Reading a minibinder's interface with a crystallin domain

A methionine on a beta strand sits where both a helix and a loop of the binder meet the target, a beta/gamma crystallin 'Greek key' domain-containing protein from jawed vertebrates. Its flexible, oily side chain is a useful landmark.

Target sequence: MAKIIFYEDRNFQGRHYECSNDCADLSPYFSRCNSMRYRGGNYRMKIYERPDFGGQMMEFMDDCPSVYDRFRYRDIHSCHVMDGYWTFYEHPNYRGRQYFMRPGEYKRYSDWGGFNSTIGSFRRMRDF

Starting binder, 67 residues: SRRYWRRLRRIGKQIVPVLAHVVGIPSIRDAVRALREAIKGGLDVQFDQDVDLDDFIEVLEKLEAEQ

Modelled complex:
Amino acid sequence: MAKIIFYEDRNFQGRHYECSNDCADLSPYFSRCNSMRYRGGNYRMKIYERPDFGGQMMEFMDDCPSVYDRFRYRDIHSCHVMDGYWTFYEHPNYRGRQYFMRPGEYKRYSDWGGFNSTIGSFRRMRDF
Amino acid sequence: SRRYWRRLRRIGKQIVPVLAHVVGIPSIRDAVRALREAIKGGLDVQFDQDVDLDDFIEVLEKLEAEQ
Repeated sequence: MAKIIFYEDRNFQGRHYECSNDCADLSPYFSRCNSMRYRGGNYRMKIYERPDFGGQMMEFMDDCPSVYDRFRYRDIHSCHVMDGYWTFYEHPNYRGRQYFMRPGEYKRYSDWGGFNSTIGSFRRMRDF
Repeated sequence: SRRYWRRLRRIGKQIVPVLAHVVGIPSIRDAVRALREAIKGGLDVQFDQDVDLDDFIEVLEKLEAEQ
């Protein structure tokens, strides 16, 4: 499961505190830590032709530089992000408007903040 | 050096929403401000790649202004 890890010492050393969801009680540690990192864990996502997880479906565990080349459509109407954090892009090759995709269900494009269903590419938010 | 700055901006655009979500900070603007202030206060944010934190603070300032 994806998480942010706060370490008391530099270079990811010392006592650490892991935060993967609703970690409000770790906010005091946020100001006291001397290093942090993101770990994406596994990556798994299903995209769908139609809203509410309808129509054709395709599963991804890796980046997609061109949705049309793989999915045969220039858009995505719903998706299920099962593992990891992902970024949707309006155009192929990771260009244009971006949408942050946390784990969860997106029954239609407005659920990820899109003004329309156009998604040309997407990629995993990898460790940094 | 254009590639370097694009990378820092991409990192900021990715880390800030995750931070806001997992820590429970209510807005992206607040998360950018909180991260920037923590780094100024001594937080050593380590990435898998060489990142100058003064440069990253500048990126965060620009991202905050865009909110």

Nothing here is measured: structures and outcomes alike are computed predictions. Each mutant carries substitutions in the incumbent, the best binder so far, and these are carried forward only if it ranks higher.

Does Asp50 to Gln confer improved recognition of the target?

Result: yes, predicted recognition improves, and the mutant becomes the incumbent. Neither side chain at this loop position touches the target steadily. Nearby binder Asp48 gains a backbone hydrogen bond with target Phe128, so the benefit may be indirect.

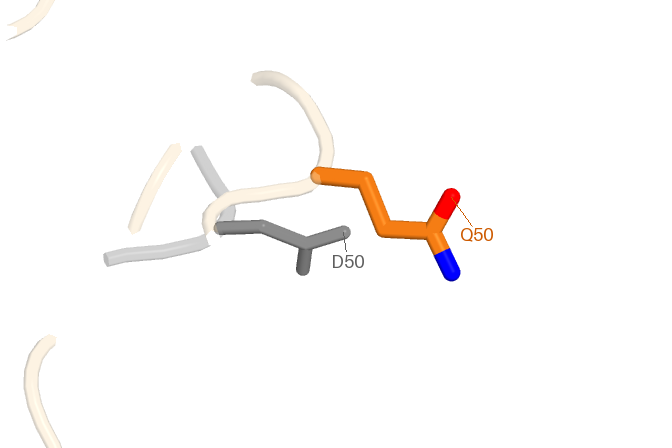
Asp50 to Gln, old side chain gray and new orange, with no target residue (blue elsewhere) near enough to draw. Here and below, any dashes link polar atoms that lie close in one sampled model; a bond that most other predictions lack is treated as absent in the text.

How should the mutant with Lys13 to His, Val22 to Glu and Val23 to Leu rank against the incumbent?

Result: about level in predicted binding, so the incumbent stays. In the first helix, Glu22 gives up a backbone hydrogen bond with target Leu26 but bonds to target Tyr85. Leu23 trades target Ser27 and Phe30 for Phe6, Cys19 and Leu26, and His13 has no steady partner. Gains and losses may cancel.

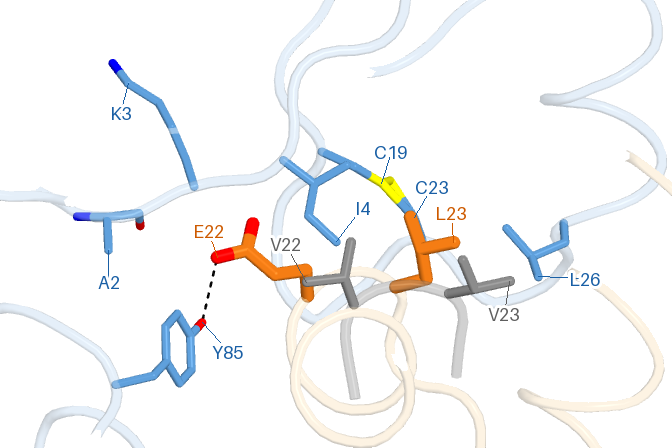
Val22 to Glu and Val23 to Leu, with target Ile4, Cys19, Leu26 and Tyr85.

Would you estimate that Leu43 to Met with Asp44 to Gln improves, impairs or maintains binding?

Result: binding is predicted to improve, and both are kept. In the loop, Met43 retains target Asn34, Ser35 and the landmark Met36 while reaching Phe30 and Cys33, as suits a longer, flexible hydrophobic chain. Gln44 preserves the backbone pairing and adds a hydrogen bond to target Asn11. Either substitution could be responsible.

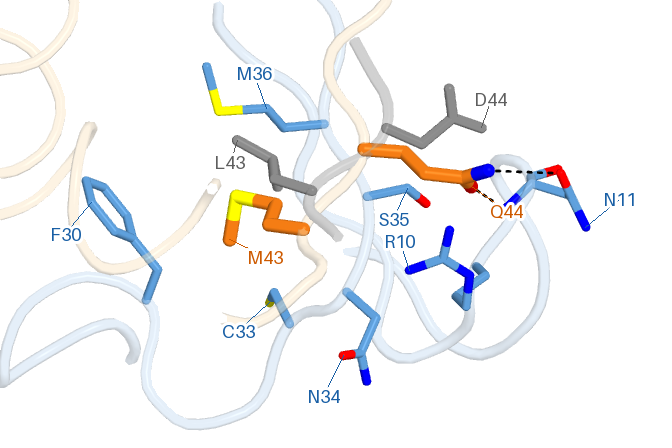
Leu43 to Met and Asp44 to Gln, with target Asn11, Phe30, Cys33 and Met36.

Is the mutant with Ile25 to Val and Met43 to Asn better, worse or the same?

Result: far worse in predicted binding. Val25 loses target Tyr29, Asn43 holds none of methionine's contacts, and the binder shifts. A short polar amide probably suits the patch around target Phe30 poorly, though the two loop substitutions are not separated.

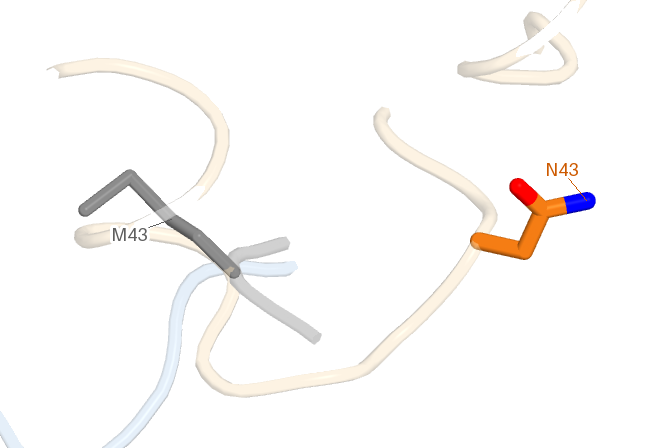
Met43 to Asn, with the old binder overlaid on the new pose and no target residue near enough to draw.

Does the mutant with Val18 to Ala and Leu19 to Tyr bind less well than the incumbent?

Result: no, it is predicted to bind about as well, and is not kept. The binder sits differently. Ala18 leaves valine's pocket of target Ile4, Tyr38, Tyr85, Phe100 and Met125 for Phe6 and Cys19, while its helix neighbour Tyr19 touches only target Phe6.

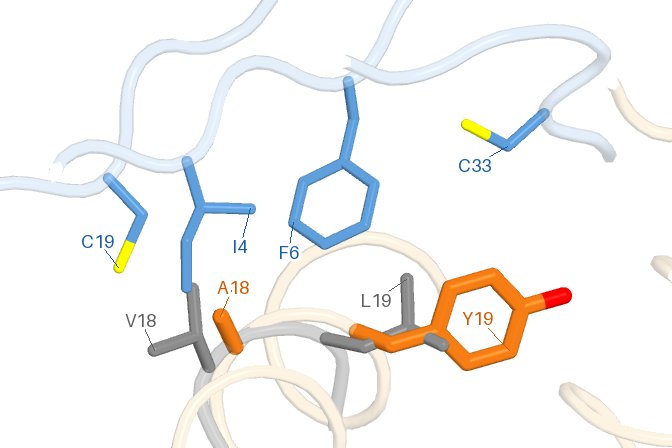
Val18 to Ala and Leu19 to Tyr, with target Ile4, Phe6, Cys19 and Cys33.

Does Val18 to Ala alone improve recognition?

Result: no, predicted recognition worsens. The binder again reorients, with Ala18 against target Phe6 and Cys19. Alanine is probably too small for the original pocket, and Tyr19 apparently compensates in the previous mutant.

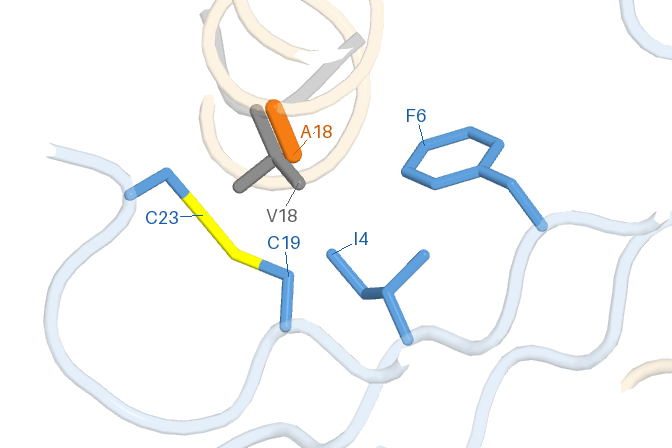
Val18 to Ala, with target Ile4, Phe6, Cys19 and Cys23.

Where should the mutant with His21 to Asn, Val23 to Gly and Val45 to Ile rank?

Result: above the incumbent in predicted binding, so all three are kept. Near the end of the first helix, binder Asn21 hydrogen-bonds to target Tyr85, while Gly23 leaves target Phe6 and only grazes Cys23 through Leu26. Ile45 stays on target Met36. The new bond may help, but no substitution is isolated.

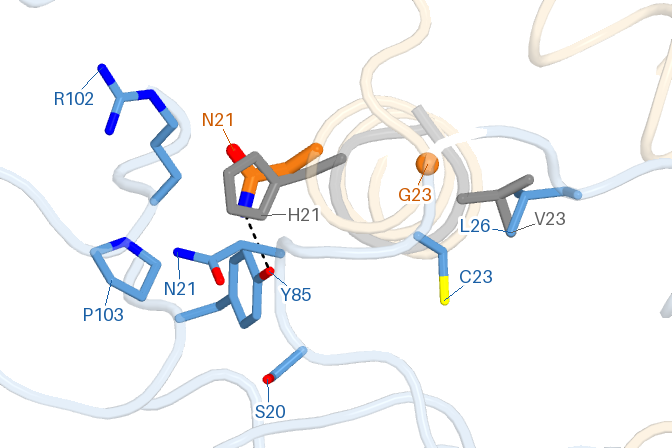
His21 to Asn and Val23 to Gly, with target Cys23, Leu26, Tyr85 and Arg102.

Is Gly23 to Trp likely to improve, impair or maintain binding?

Result: it is predicted to impair binding greatly. Trp23 lies against target Ser31, the binder shifts, and its first helix loses contacts with target Met125 and Phe128. The large ring presumably cannot fit where glycine sits.

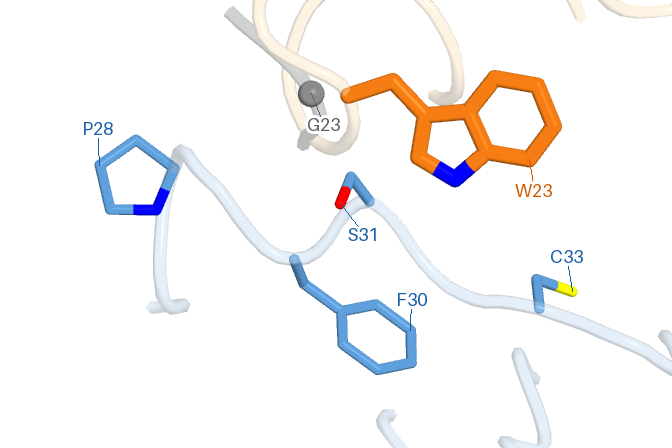
Gly23 to Trp, with target Pro28, Phe30, Ser31 and Cys33.

Can you tell whether Val22 to Ser with Asp48 to Asn is better, worse or the same?

Result: far worse in modelled binding. Ser22 hydrogen-bonds to target Tyr85 but abandons valine's packing against target Cys19 and Ser20, and binder Asn21 stops resting on that tyrosine. Asn48 keeps its backbone bond and removes a like charge near target Asp127, which looks helpful. Lost packing may dominate, but either substitution could contribute.

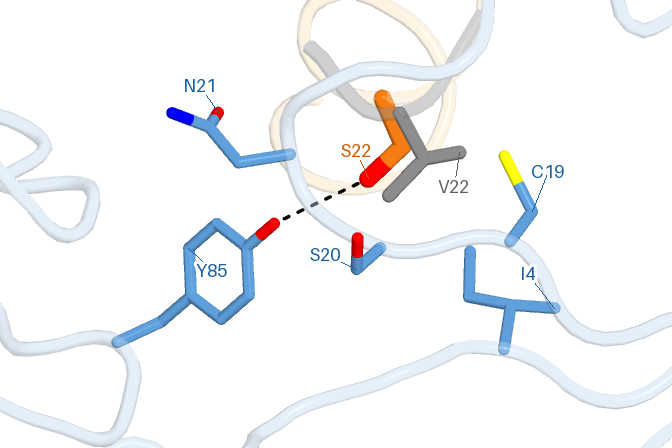
Val22 to Ser, with target Cys19, Ser20 and Tyr85.

Does the mutant with Arg7 to Tyr and Asp48 to Phe bind less well?

Result: yes, far less well by prediction. The binder takes a different orientation in which neither new ring finds a steady partner. Helix residue Arg7 only brushes target Phe128, whereas loop residue Asp48 shares a backbone bond with it, so the loop substitution is the likelier cause.

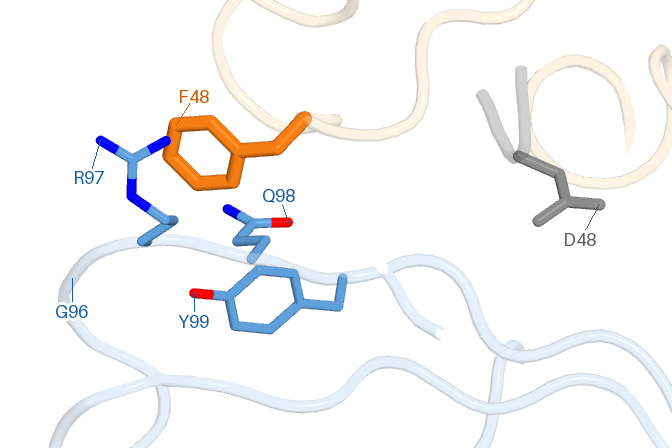
Asp48 to Phe, with the old binder overlaid on the new pose, beside target Arg97, Gln98 and Tyr99.

Do Asn21 to Phe, Ala34 to Tyr and Ile45 to Leu confer improved recognition?

Result: no, predicted recognition worsens sharply. Phe21 still meets target Tyr85 but cannot supply the amide's hydrogen bond. Tyr34, in the second helix, stays on target Phe30, and Leu45 on target Met36. Added bulk may unsettle the first helix, which loses contacts with target Met125 and Phe128.

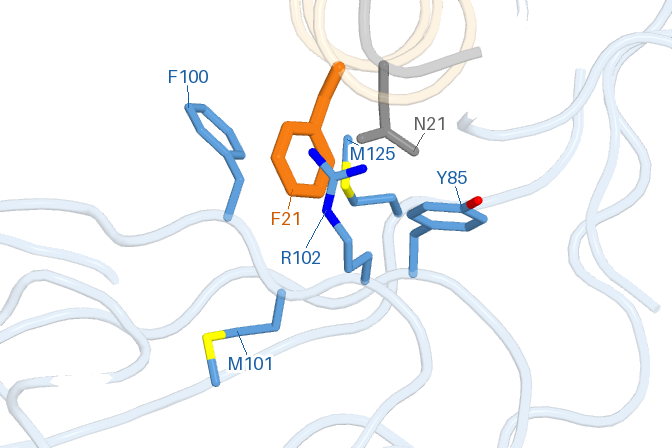
Asn21 to Phe, with target Tyr85, Phe100 and Arg102.

How should the mutant with Asn21 to Lys, Gly23 to Met and Gln46 to Glu be ranked?

Result: below the incumbent in predicted binding. Loop residue Glu46 gains salt bridges with target Arg37 and Arg39, and Met23 reaches target Phe30. But Lys21 loses target Tyr85, and the shifted helix gives up contacts with target Met125 and Phe128. The attractive charges apparently do not repay those losses.

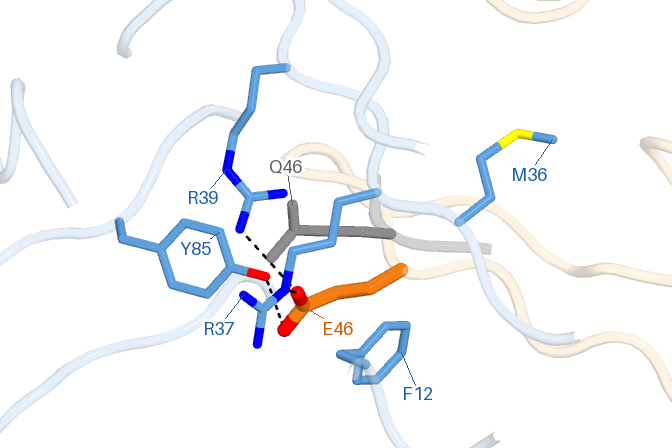
Gln46 to Glu, with target Phe12, Arg37 and Arg39.

Would you expect Arg10 to Tyr, Leu19 to Val and Asp48 to Asn to improve, impair or maintain binding?

Result: they are predicted to impair it severely. Tyr10 meets target Arg123 and Asn48 keeps its backbone bond, but Val19 trades target Ile4, Leu26 and Met36 for Phe30 alone. Binder Val18 and Asn21 both lose target Tyr85. Leucine's reach may help seat the helix, although Asn48 appears in both this and an earlier poor mutant.

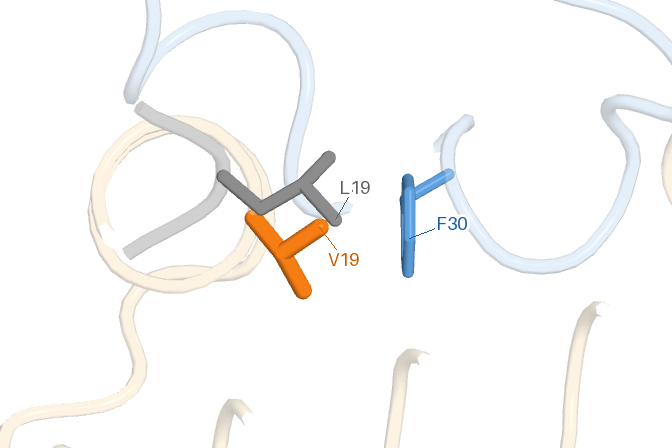
Leu19 to Val, with target Phe30.

Is the mutant with Val18 to Asp and Gln44 to Glu better, worse or the same?

Result: far worse in computed binding. Glu44 forms a salt bridge with target Arg10, but the binder shifts and Asp18 keeps only target Tyr38 from valine's pocket. Burying a charge there is probably costly. Together with the alanine result, this suggests the pocket needs hydrophobic filling.

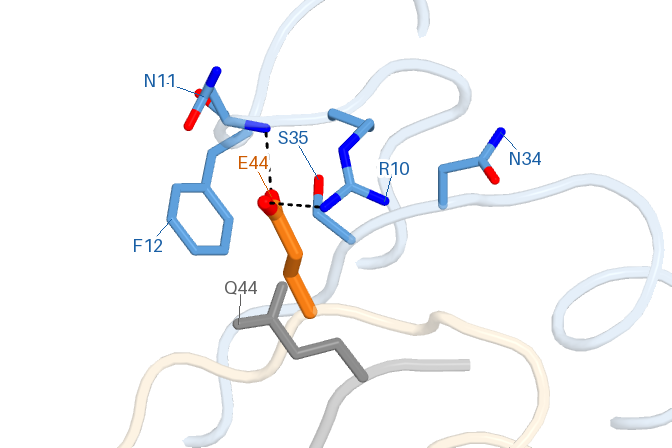
Gln44 to Glu, with target Arg10, Asn11 and Ser35.

Does the mutant with Ile15 to Val, Ile45 to Phe and Phe47 to His bind less well?

Result: yes, predicted binding is far weaker. In the incumbent, Ile15 and Phe47 rest on target Phe128, and Ile45 on target Met36. The mutant cannot be placed reliably, so contacts cannot explain its fall.

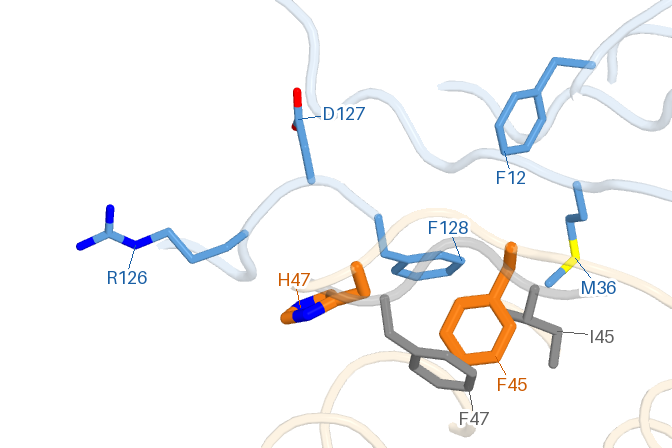
Ile45 to Phe and Phe47 to His, with target Phe12, Met36 and Phe128.

Do Asn21 to Val, Ala34 to Ser and Ile45 to Val improve recognition?

Result: no, predicted recognition worsens. Ser34 retains target Phe30, and Val45 retains target Met36 while adding Phe128. Val21 bonds through its backbone to target Arg102 but loses the hydrogen bond to target Tyr85. Every replacement of binder Asn21 loses that bond and ranks lower, which suggests it matters, though each comes with other substitutions.

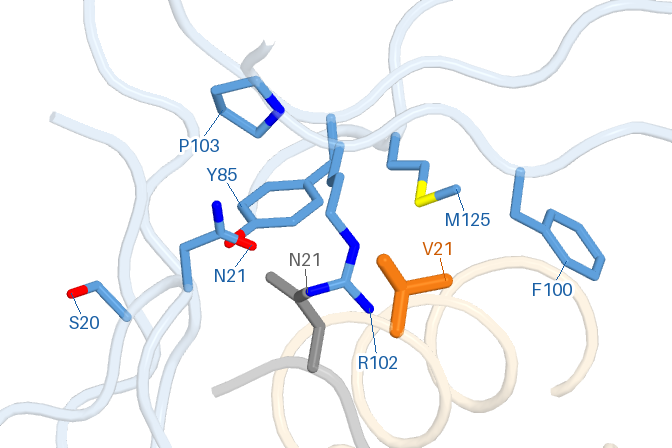
Asn21 to Val, with target Tyr85, Phe100 and Arg102.

The best design overall is the seventh mutant, predicted to bind far better than the start. It carries His21 to Asn, Val23 to Gly, Leu43 to Met, Asp44 to Gln, Val45 to Ile and Asp50 to Gln.

Final binder: SRRYWRRLRRIGKQIVPVLANVGGIPSIRDAVRALREAIKGGMQIQFDQQVDLDDFIEVLEKLEAEQ

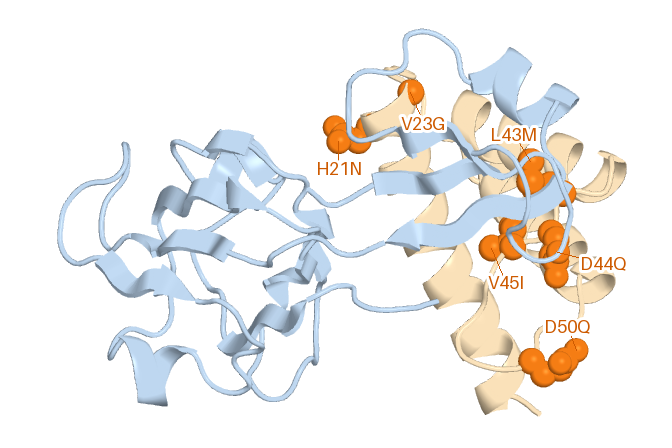
The final complex, target pale blue and binder pale orange, with side chains that differ from the start as orange spheres.

What does this target want? Along the binder's first helix, the predictions favor aliphatic side chains at 18, 19 and 22, with Val18 filling a largely aromatic pocket. They also favor a small amide at 21 to bond with target Tyr85 and, in this arrangement, minimal bulk at 23.

In the binder's loop, they favor a flexible hydrophobic residue at 43 between target Phe30 and Met36, an aliphatic one at 45 on that methionine, and neutral amides at 44 and 50. Backbone bonds tie positions 44 and 46 to the target's strand, and 48 to target Phe128. Several of these preferences rest on grouped substitutions.

The predictions argue against shrinking position 18 alone or charging it, tryptophan at 23, and short polar residues at 22 or 43. New salt bridges do not appear to make up for a displaced helix.